The target was a bacterial ester cyclase, or possibly one domain of it, with this sequence: MSAQNKALVRRWINAAYNKGDWKVLDEVLAPNFVRHDDASGVTGEGPDVEKQVATLYRTAFPDLHLKIEEMVAEGNTVAVRWTATGTATGKLRDIPLSGRKVVTPGLSICRISRGKITEHFVYWDTAAFNQQITRQSAQAAVAGAH

The binding site was a face of strands and adjoining loops, with hydrophobic side chains bordered by charged ones. Design began from a helical minibinder of 68 residues: SEREELLDELVSELFDVLDEEVSEDETYDVSREELREFLEFNVDVLRRFSPRARREVLREFARMFIRR

The predicted pose of the binder on its target:
């Protein structure tokens, strides 16, 4: 059970963020999936919210990669600590990006039911992230950080 | 309330874990208010872990704030 749930979460992270494989993402996320995102301000219902977020950051960082650092699983809940790396050469909404390499630690907590992820709670340090992506443009971009 | 009491306990526990996890060549710079806001977002899902597993999760949270 815990090993299967960890494998499901690993498959989800790889499909969404490392590959952009929407077919696999539709397989691992429940139809009633909910994303709870206090870090980027993106929340919502349905699997499409994860596709939107993944597209947003894969567009900003064409070389985006999430490395799974550690996982804790108990019952139907999995916590995963990850490190996201990428080079800020794309677009993130209307923010001019710095072109610098970015390293962002983060954590996700997932709830699983009947072999599908039903909830995703995510956190990363948005202040540290913003400092890395918008060096000289950071003051100009701070007002739009919602 | 039970929720606010748990949140206070989690904040204190996360600071204890930060102190346990940080080594001599590492540091963290996070305020109590920042940790409280972070944990308030997560408190309902953290309740679903047993106290032992929850401590392991808090250890992973701590690693996010520690830098070399």
């Amino acid at each position: 059970m815990s090993a299967q749930n960890k494998a499901l979460v690993r498959r989800w992270i790889n499909a969404a963020y490392n590959k952009g494989d929407w077919k696999v993402l539709d397989e691992v996320l429940a139809p009633n999936f909910v994303r709870h995102d206090d870090a980027s301000g993106v929340t919502g219902e349905g699997p499409d919210v994860e596709k939107q977020v993944a597209t947003l950051y894969r567009t900003a960082f064409p070389d985006l990669h999430l490395k799974i650092e550690e996982m804790v699983a108990e019952g139907n809940t999995v916590a995963v600590r990850w490190t996201a790396t990428g080079t800020a050469t794309g677009k993130l909404r209307d923010i001019p990006l710095s072109g610098r390499k970015v390293v962002t630690p983060g954590l996700s907590i997932c709830r699983i039911s009947r072999g599908k992820i039903t909830e995703h709670f995510v956190y990363w340090d948005t202040a540290a992230f913003n400092q890395q992506i918008t060096r000289q443009s950071a003051q100009a971009a701070v007002a739009g950080a919602h | 309330s039970e929720r606010e009491e748990l949140l206070d306990e989690l904040v204190s526990e996360l600071f204890d874990v930060l102190d346990e996890e940080v080594s001599e060549d590492e540091t963290y710079d996070v305020s109590r208010e920042e940790l409280r806001e972070f944990l308030e977002f997560n408190v309902d899902v953290l309740r679903r872990f047993s106290p032992r597993a929850r401590r392991e999760v808090l250890r992973e949270f701590a690693r996010m704030f520690i830098r070399r």

All structures and outcomes were computed, and experiments might show different effects on binding. Each step mutated the template, meaning the best design up to that point. Initially, binder helix 2 lay against target His36, Ile109, Phe121 and Tyr123, the following loop met Glu74 and Thr77, and helix 3 crossed Val72, Arg81 and Leu107.

The first step changed Phe41 to Gln in helix 2 and Glu60 to Asp in helix 3, which was predicted to hurt binding. Phe41 had rested against target His36, Asp37, Asp38 and Phe121, while Glu60 had formed a salt bridge with target Arg81. The variant could not be placed reliably, so the loss of a ring and the shorter reach of Asp both remained possible causes.

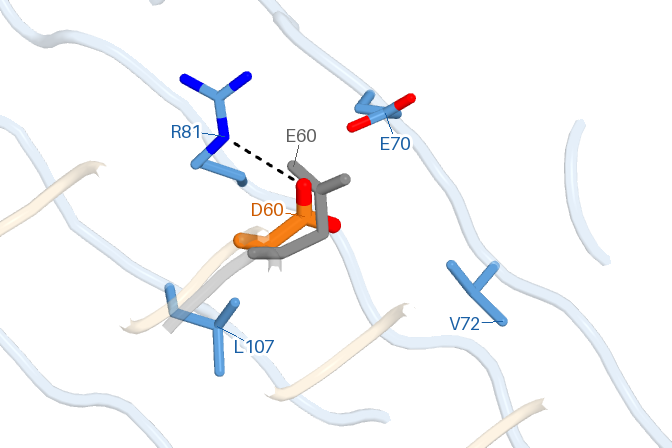
Glu60 to Asp near target Glu70 and Arg81, with the old side chain gray, the new one orange and target residues blue. Throughout, dashed lines are the polar contacts of just the one model drawn; some don't hold up in repeat predictions, and the text doesn't count them.

The variant combining Phe38 to Tyr, Phe41 to Trp and Glu60 to His was predicted to have much lower affinity. Phe38, in helix 2, had touched target Tyr123. Both Phe replacements kept an aromatic ring but added size and polarity, and His removed the acid facing target Arg81. No dependable pose emerged to distinguish these effects.

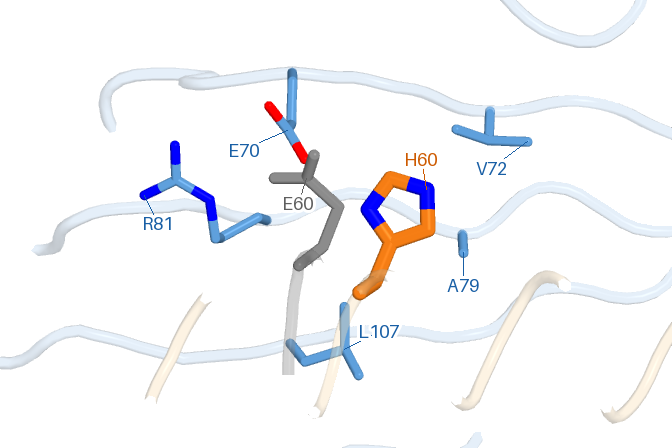
Glu60 to His beside target Glu70, Val72 and Arg81.

With Arg48 to Leu, Phe49 to Tyr and Glu60 to Gln, computed target engagement was greatly reduced. Arg48 in helix 2 had sat near the like charge of target Arg111, and Phe49 in the loop had lain against target Glu74 and Thr77. Any relief of repulsion was apparently outweighed, although the uncertain pose did not show how.

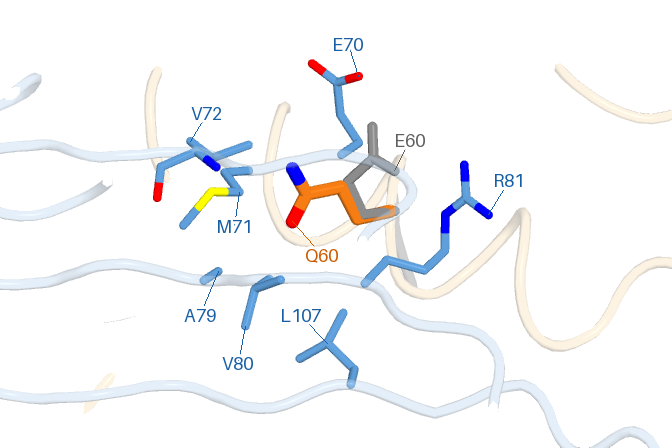
Glu60 to Gln, laid onto the template's pose, near target Glu70 and Arg81.

For predicted binding, Phe49 to Val together with Phe65 to Val was very harmful. Phe65, in helix 3, had contacted target Tyr123. Valine is hydrophobic but covers much less surface than a ring, so packing may have suffered at both positions. The complex was too uncertain to confirm this.

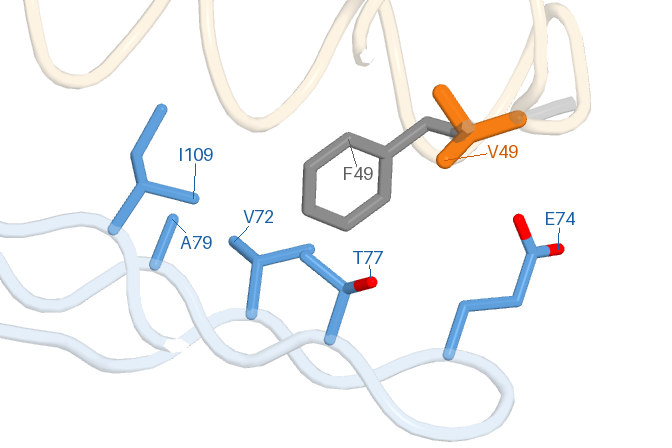
Phe49 to Val, laid onto the template's pose, near target Glu74 and Thr77.

The next step made Phe49 to Tyr alone, which sharply worsened modelled binding. No reliable pose remained, although only a hydroxyl had been added. The space by target Glu74 and Thr77 may not have suited a longer, more polar ring, and this mutation could have accounted for the loss in the third step.

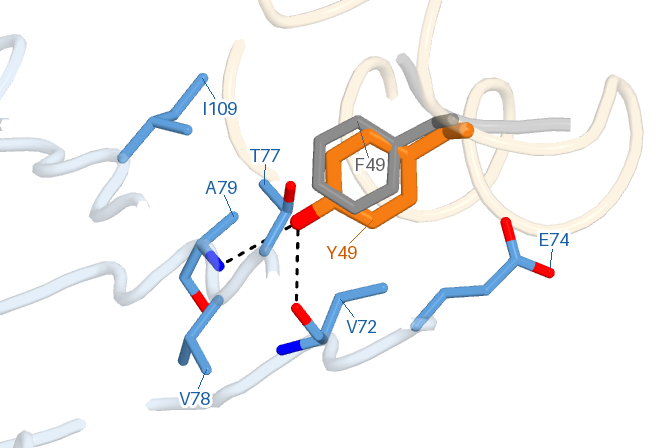
Phe49 to Tyr among target Val72, Glu74, Thr77 and Ala79.

The Glu56 to Phe variant, modelled with the target, appeared to be a weaker binder. Glu56 in helix 3 had touched target Val72, a plausible partner for a hydrophobic ring. The variant's placement was uncertain, leaving the loss unexplained.

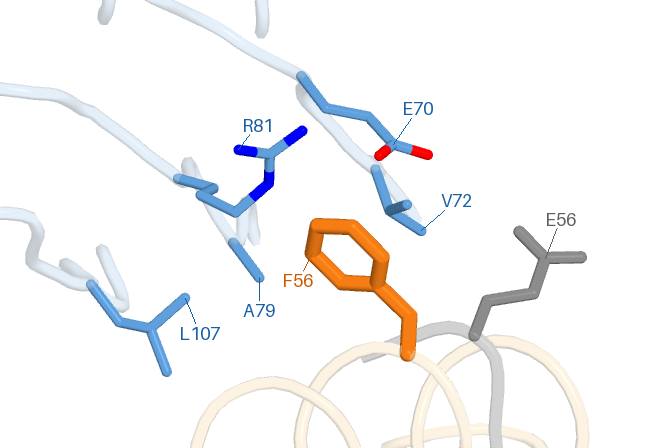
Glu56 to Phe near target Glu70 and Val72.

Changing Val57 to Leu in helix 3 was predicted to hurt binding severely. Val57 had fitted against target Val72 and Ala79. Leucine preserves the chemistry but reaches farther, suggesting crowding, though no trustworthy pose was available to check.

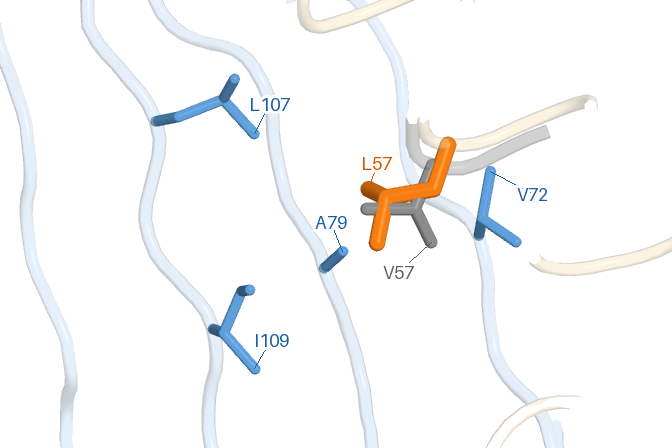
Val57 to Leu facing target Val72 and Ala79.

The Phe49 to Asp variant was predicted to have much lower affinity. It removed the loop's ring and introduced an acid where the template met target Glu74. Lost packing and repulsion were both plausible, but the binding mode was unresolved.

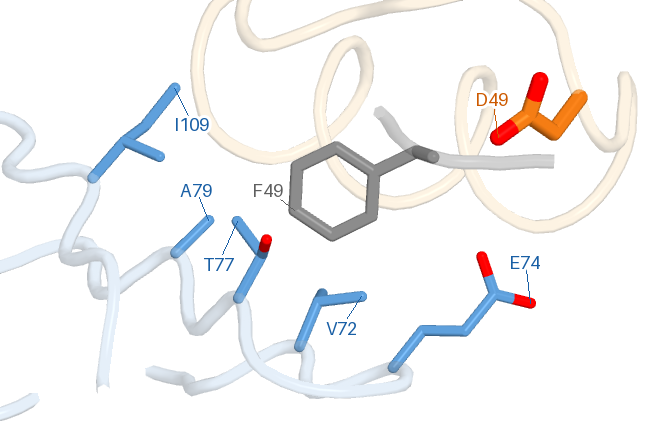
Phe49 to Asp, laid onto the template's pose, near target Glu74 and Thr77.

With Val45 to Ile, Ala53 to Gly and Glu60 to Gln, computed engagement was comparable to the template's. Ile45 in helix 2 kept its contacts with target Ile109, Arg111 and Phe121 and added Thr77, whereas Gly53 in helix 3 only grazed the target. Gln60 traded the salt bridge to target Arg81 for a hydrogen bond. Binder Arg48 gained a salt bridge to target Glu119, and binder Phe65 left target Tyr123. Gains and losses may have cancelled, and the starting design remained the template.

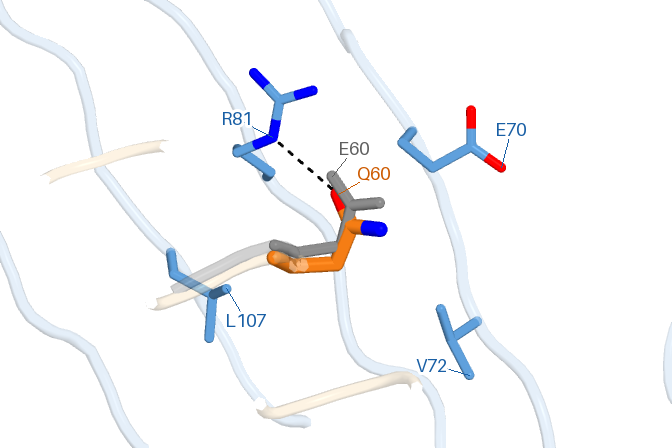
Glu60 to Gln beside target Glu70, Val72 and Arg81.

For predicted binding, Arg63 to Lys in helix 3 was beneficial. Lysine still touched target Arg81 and was close to its like charge, so the local contact did not explain the gain. Elsewhere, binder Phe38 reached target Leu107 and binder Arg67 formed a salt bridge with target Asp125, suggesting a small adjustment of the fit. This variant became the template.

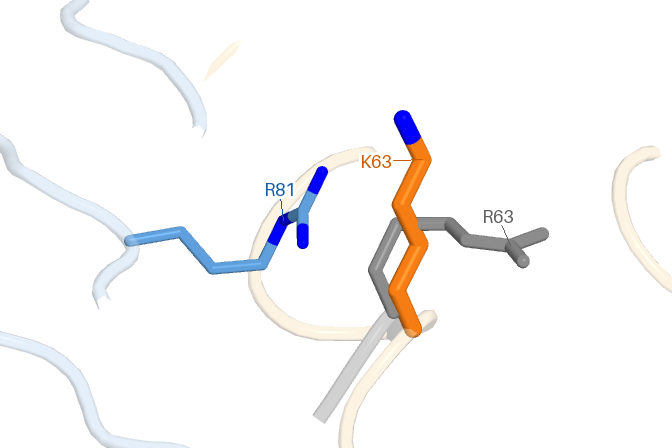
Arg63 to Lys beside target Arg81.

The following step combined Asn42 to Tyr, Glu60 to Leu and the return of Lys63 to Arg, and it improved modelled binding. Asn42 in helix 2 had scarcely reached the target. Tyr42 lay against target Leu107, Ile109, Phe121 and Tyr123 and hydrogen bonded to the backbone of Leu107, Phe121 and Tyr123, using both its ring and its polar character.

Leu60 gave up the salt bridge to target Arg81 but spread across Glu70, Ala79, Val80 and Arg81, and it removed an acid from beside Glu70. Arg63 still touched target Arg81, while the bridge from binder Arg67 disappeared. Broader packing probably helped, although no mutation could be credited individually. All three were carried forward.

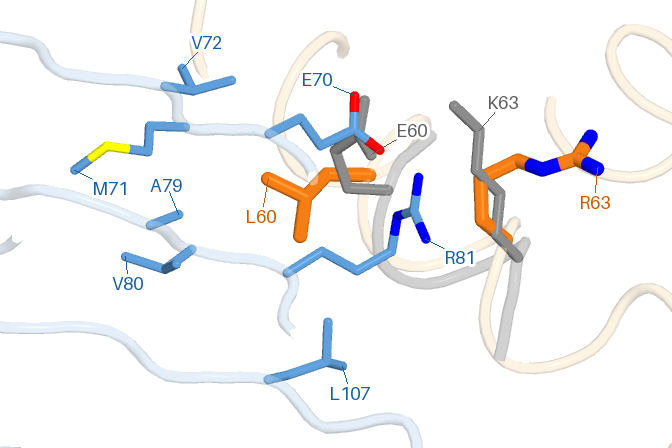
Glu60 to Leu and Lys63 to Arg near target Glu70, Ala79, Val80 and Arg81.

The variant with Phe41 to Lys and Tyr42 to Gln appeared, in the model, to be a far weaker binder. Phe41 had covered target His36, Phe121, Val122 and Tyr123, but Lys41 merely brushed Asp38. Gln42 contacted and hydrogen bonded to target Tyr123 alone. Flexible polar chains seemed poor substitutes for rings on this largely aromatic patch.

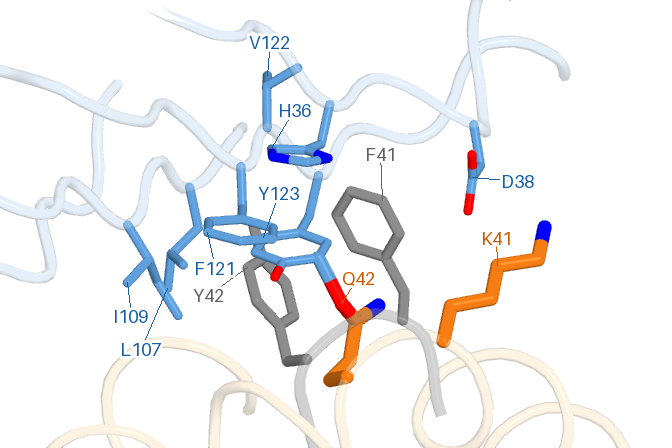
Phe41 to Lys and Tyr42 to Gln near target His36, Phe121 and Tyr123.

Changing only Phe41 to Ser was predicted to hurt binding severely. Serine retained just a faint contact with target Phe121. Binder Tyr42 also lost its hydrogen bonds to the backbone of target Leu107 and Phe121, gaining one to Val122. The Phe41 ring therefore appeared both to cover the target and to help position its neighbour.

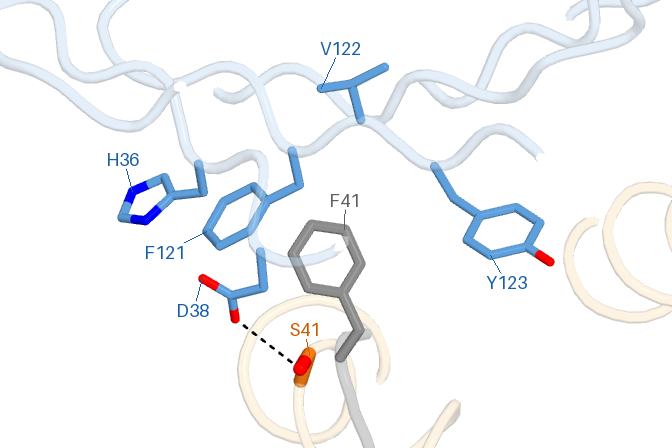
Phe41 to Ser facing target His36, Phe121 and Tyr123.

The variant with Val17 to Ile and Met64 to Trp was predicted to have higher affinity. Position 17, in helix 1, had no persistent target contact before or after. In helix 3, Trp64 kept methionine's contacts with target Pro105, Gly106, Leu107 and Tyr123, reached Trp124 and hydrogen bonded to the Pro105 backbone. The indole's broad surface and NH donor offered the likelier explanation, though an indirect effect of Ile17 was not excluded. Both mutations entered the template.

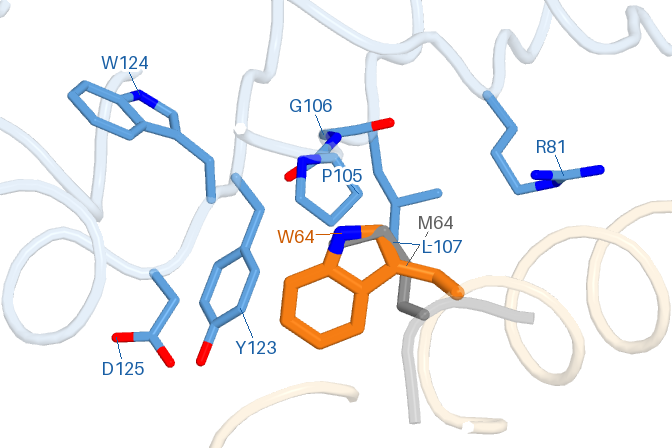
Met64 to Trp among target Pro105, Leu107, Tyr123 and Trp124.

With Ser50 to Asp in the loop, computed engagement was greatly reduced. Ser50 had hydrogen bonded to target Glu74 through both its side chain and its backbone. Asp50 lost these bonds and set one negative charge beside another, which probably explained the decline.

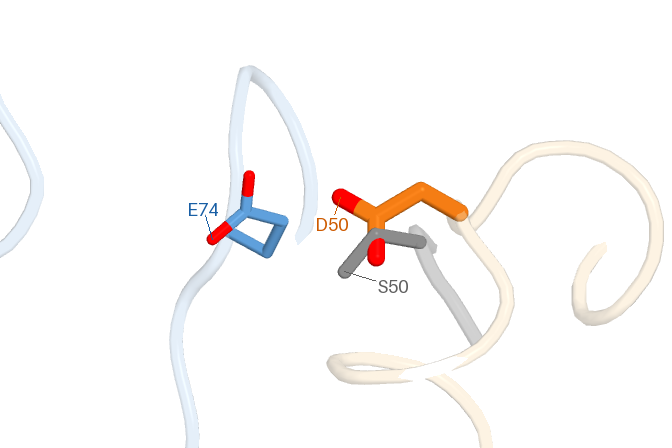
Ser50 to Asp beside target Glu74.

For predicted binding, combining Phe49 to Tyr, Leu60 to Ala and Phe61 to Leu was very harmful. Tyr49 kept the ring's contacts and added a hydrogen bond to the backbone of target Ala79. However, Ala60 lost packing against target Met71, Ala79 and Val80, and Leu61 in helix 3 kept target Leu107 but lost Ile109. Binder Tyr42 and Trp64 also lost their bonds to the backbone of target Phe121 and Pro105, respectively. The new hydrogen bond apparently could not compensate.

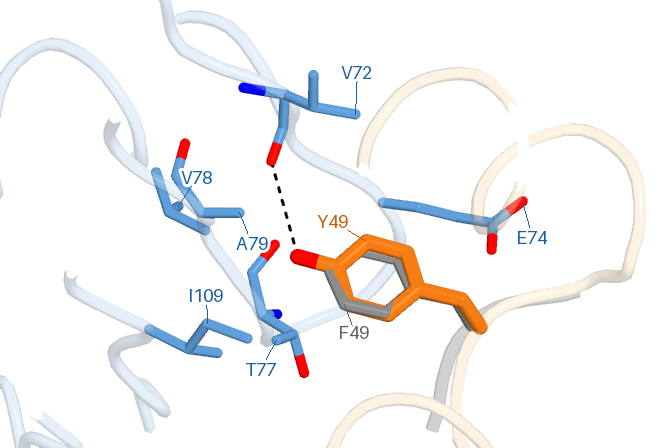
Phe49 to Tyr near target Glu74, Thr77 and Ala79.

Another step paired Phe49 to Val with Phe61 to Leu, which sharply worsened modelled binding. Val49 touched target Thr77 but no longer Glu74, and Leu61 again lost target Ile109. Binder Ser50 lost its hydrogen bonds to target Glu74, suggesting that the Phe49 ring had helped seat the loop. A salt bridge from binder Arg48 to target Glu119 did not offset the losses.

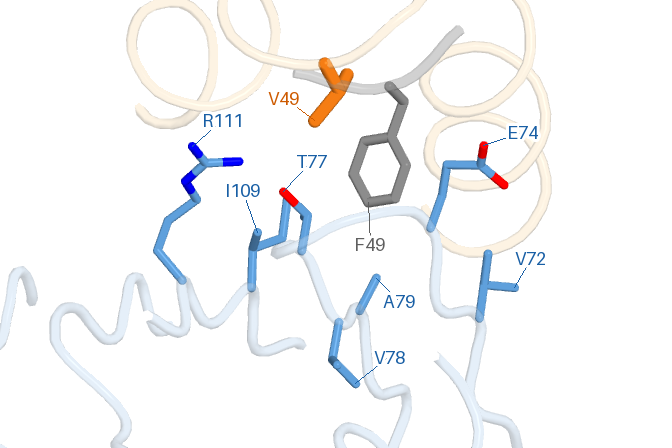
Phe49 to Val near target Glu74, Thr77 and Ile109.

The variant with Phe38 to Ile and Leu60 to Arg appeared, in the model, to be a far weaker binder. Ile38 kept target Tyr123 but lost Leu107. Arg60 formed a salt bridge with target Glu70 and a backbone hydrogen bond to Arg81, yet surrendered the packing against Met71, Ala79 and Val80. Charge pairing seemingly did not make up for lost coverage, although the two mutations were not separated.

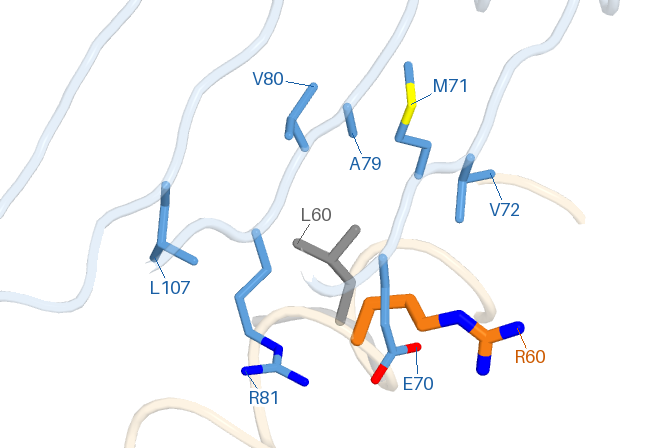
Leu60 to Arg near target Glu70, Ala79 and Arg81.

The best design overall carried Val17 to Ile, Asn42 to Tyr, Glu60 to Leu and Met64 to Trp. It was predicted to bind far better than the starting design, with a confidently modelled interface. Its sequence was: SEREELLDELVSELFDILDEEVSEDETYDVSREELREFLEFYVDVLRRFSPRARREVLRLFARWFIRR

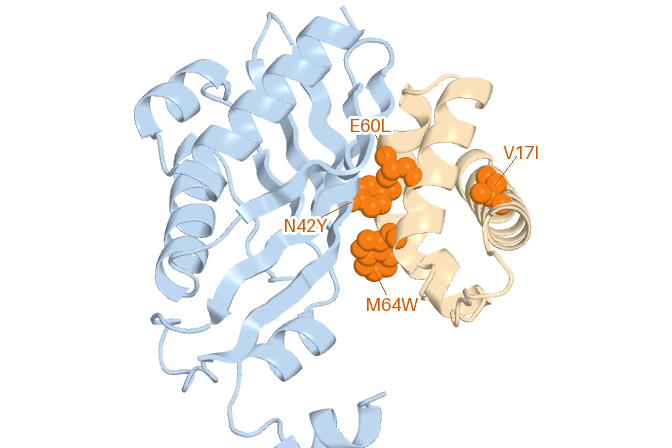
The final complex, with the target pale blue, the binder pale orange and the side chains that differ from the start as orange spheres.

Overall, the predictions favored broad hydrophobic coverage of the strands, with hydrogen bonds to the target backbone. In binder helix 2, this meant Phe41 against target His36 and Phe121, and Tyr42 between target Leu107 and Tyr123. The binder loop needed Phe49 and the small hydrogen-bond donor Ser50 at target Glu74. Binder helix 3 was best served by compact Val57 over target Val72 and Ala79, Leu60 between target Glu70 and Arg81, and Trp64 by target Pro105. Binder Phe38 and Phe61 also covered target Leu107, though their contributions, like those of Tyr42, Leu60 and Trp64, were tested only in combination.

The predictions disfavored shrinking the interface rings, placing acids near target Glu74, adding a hydroxyl to binder Phe49, and adding bulk at binder positions 56 and 57. New salt bridges or hydrogen bonds did not rescue variants that had lost substantial packing.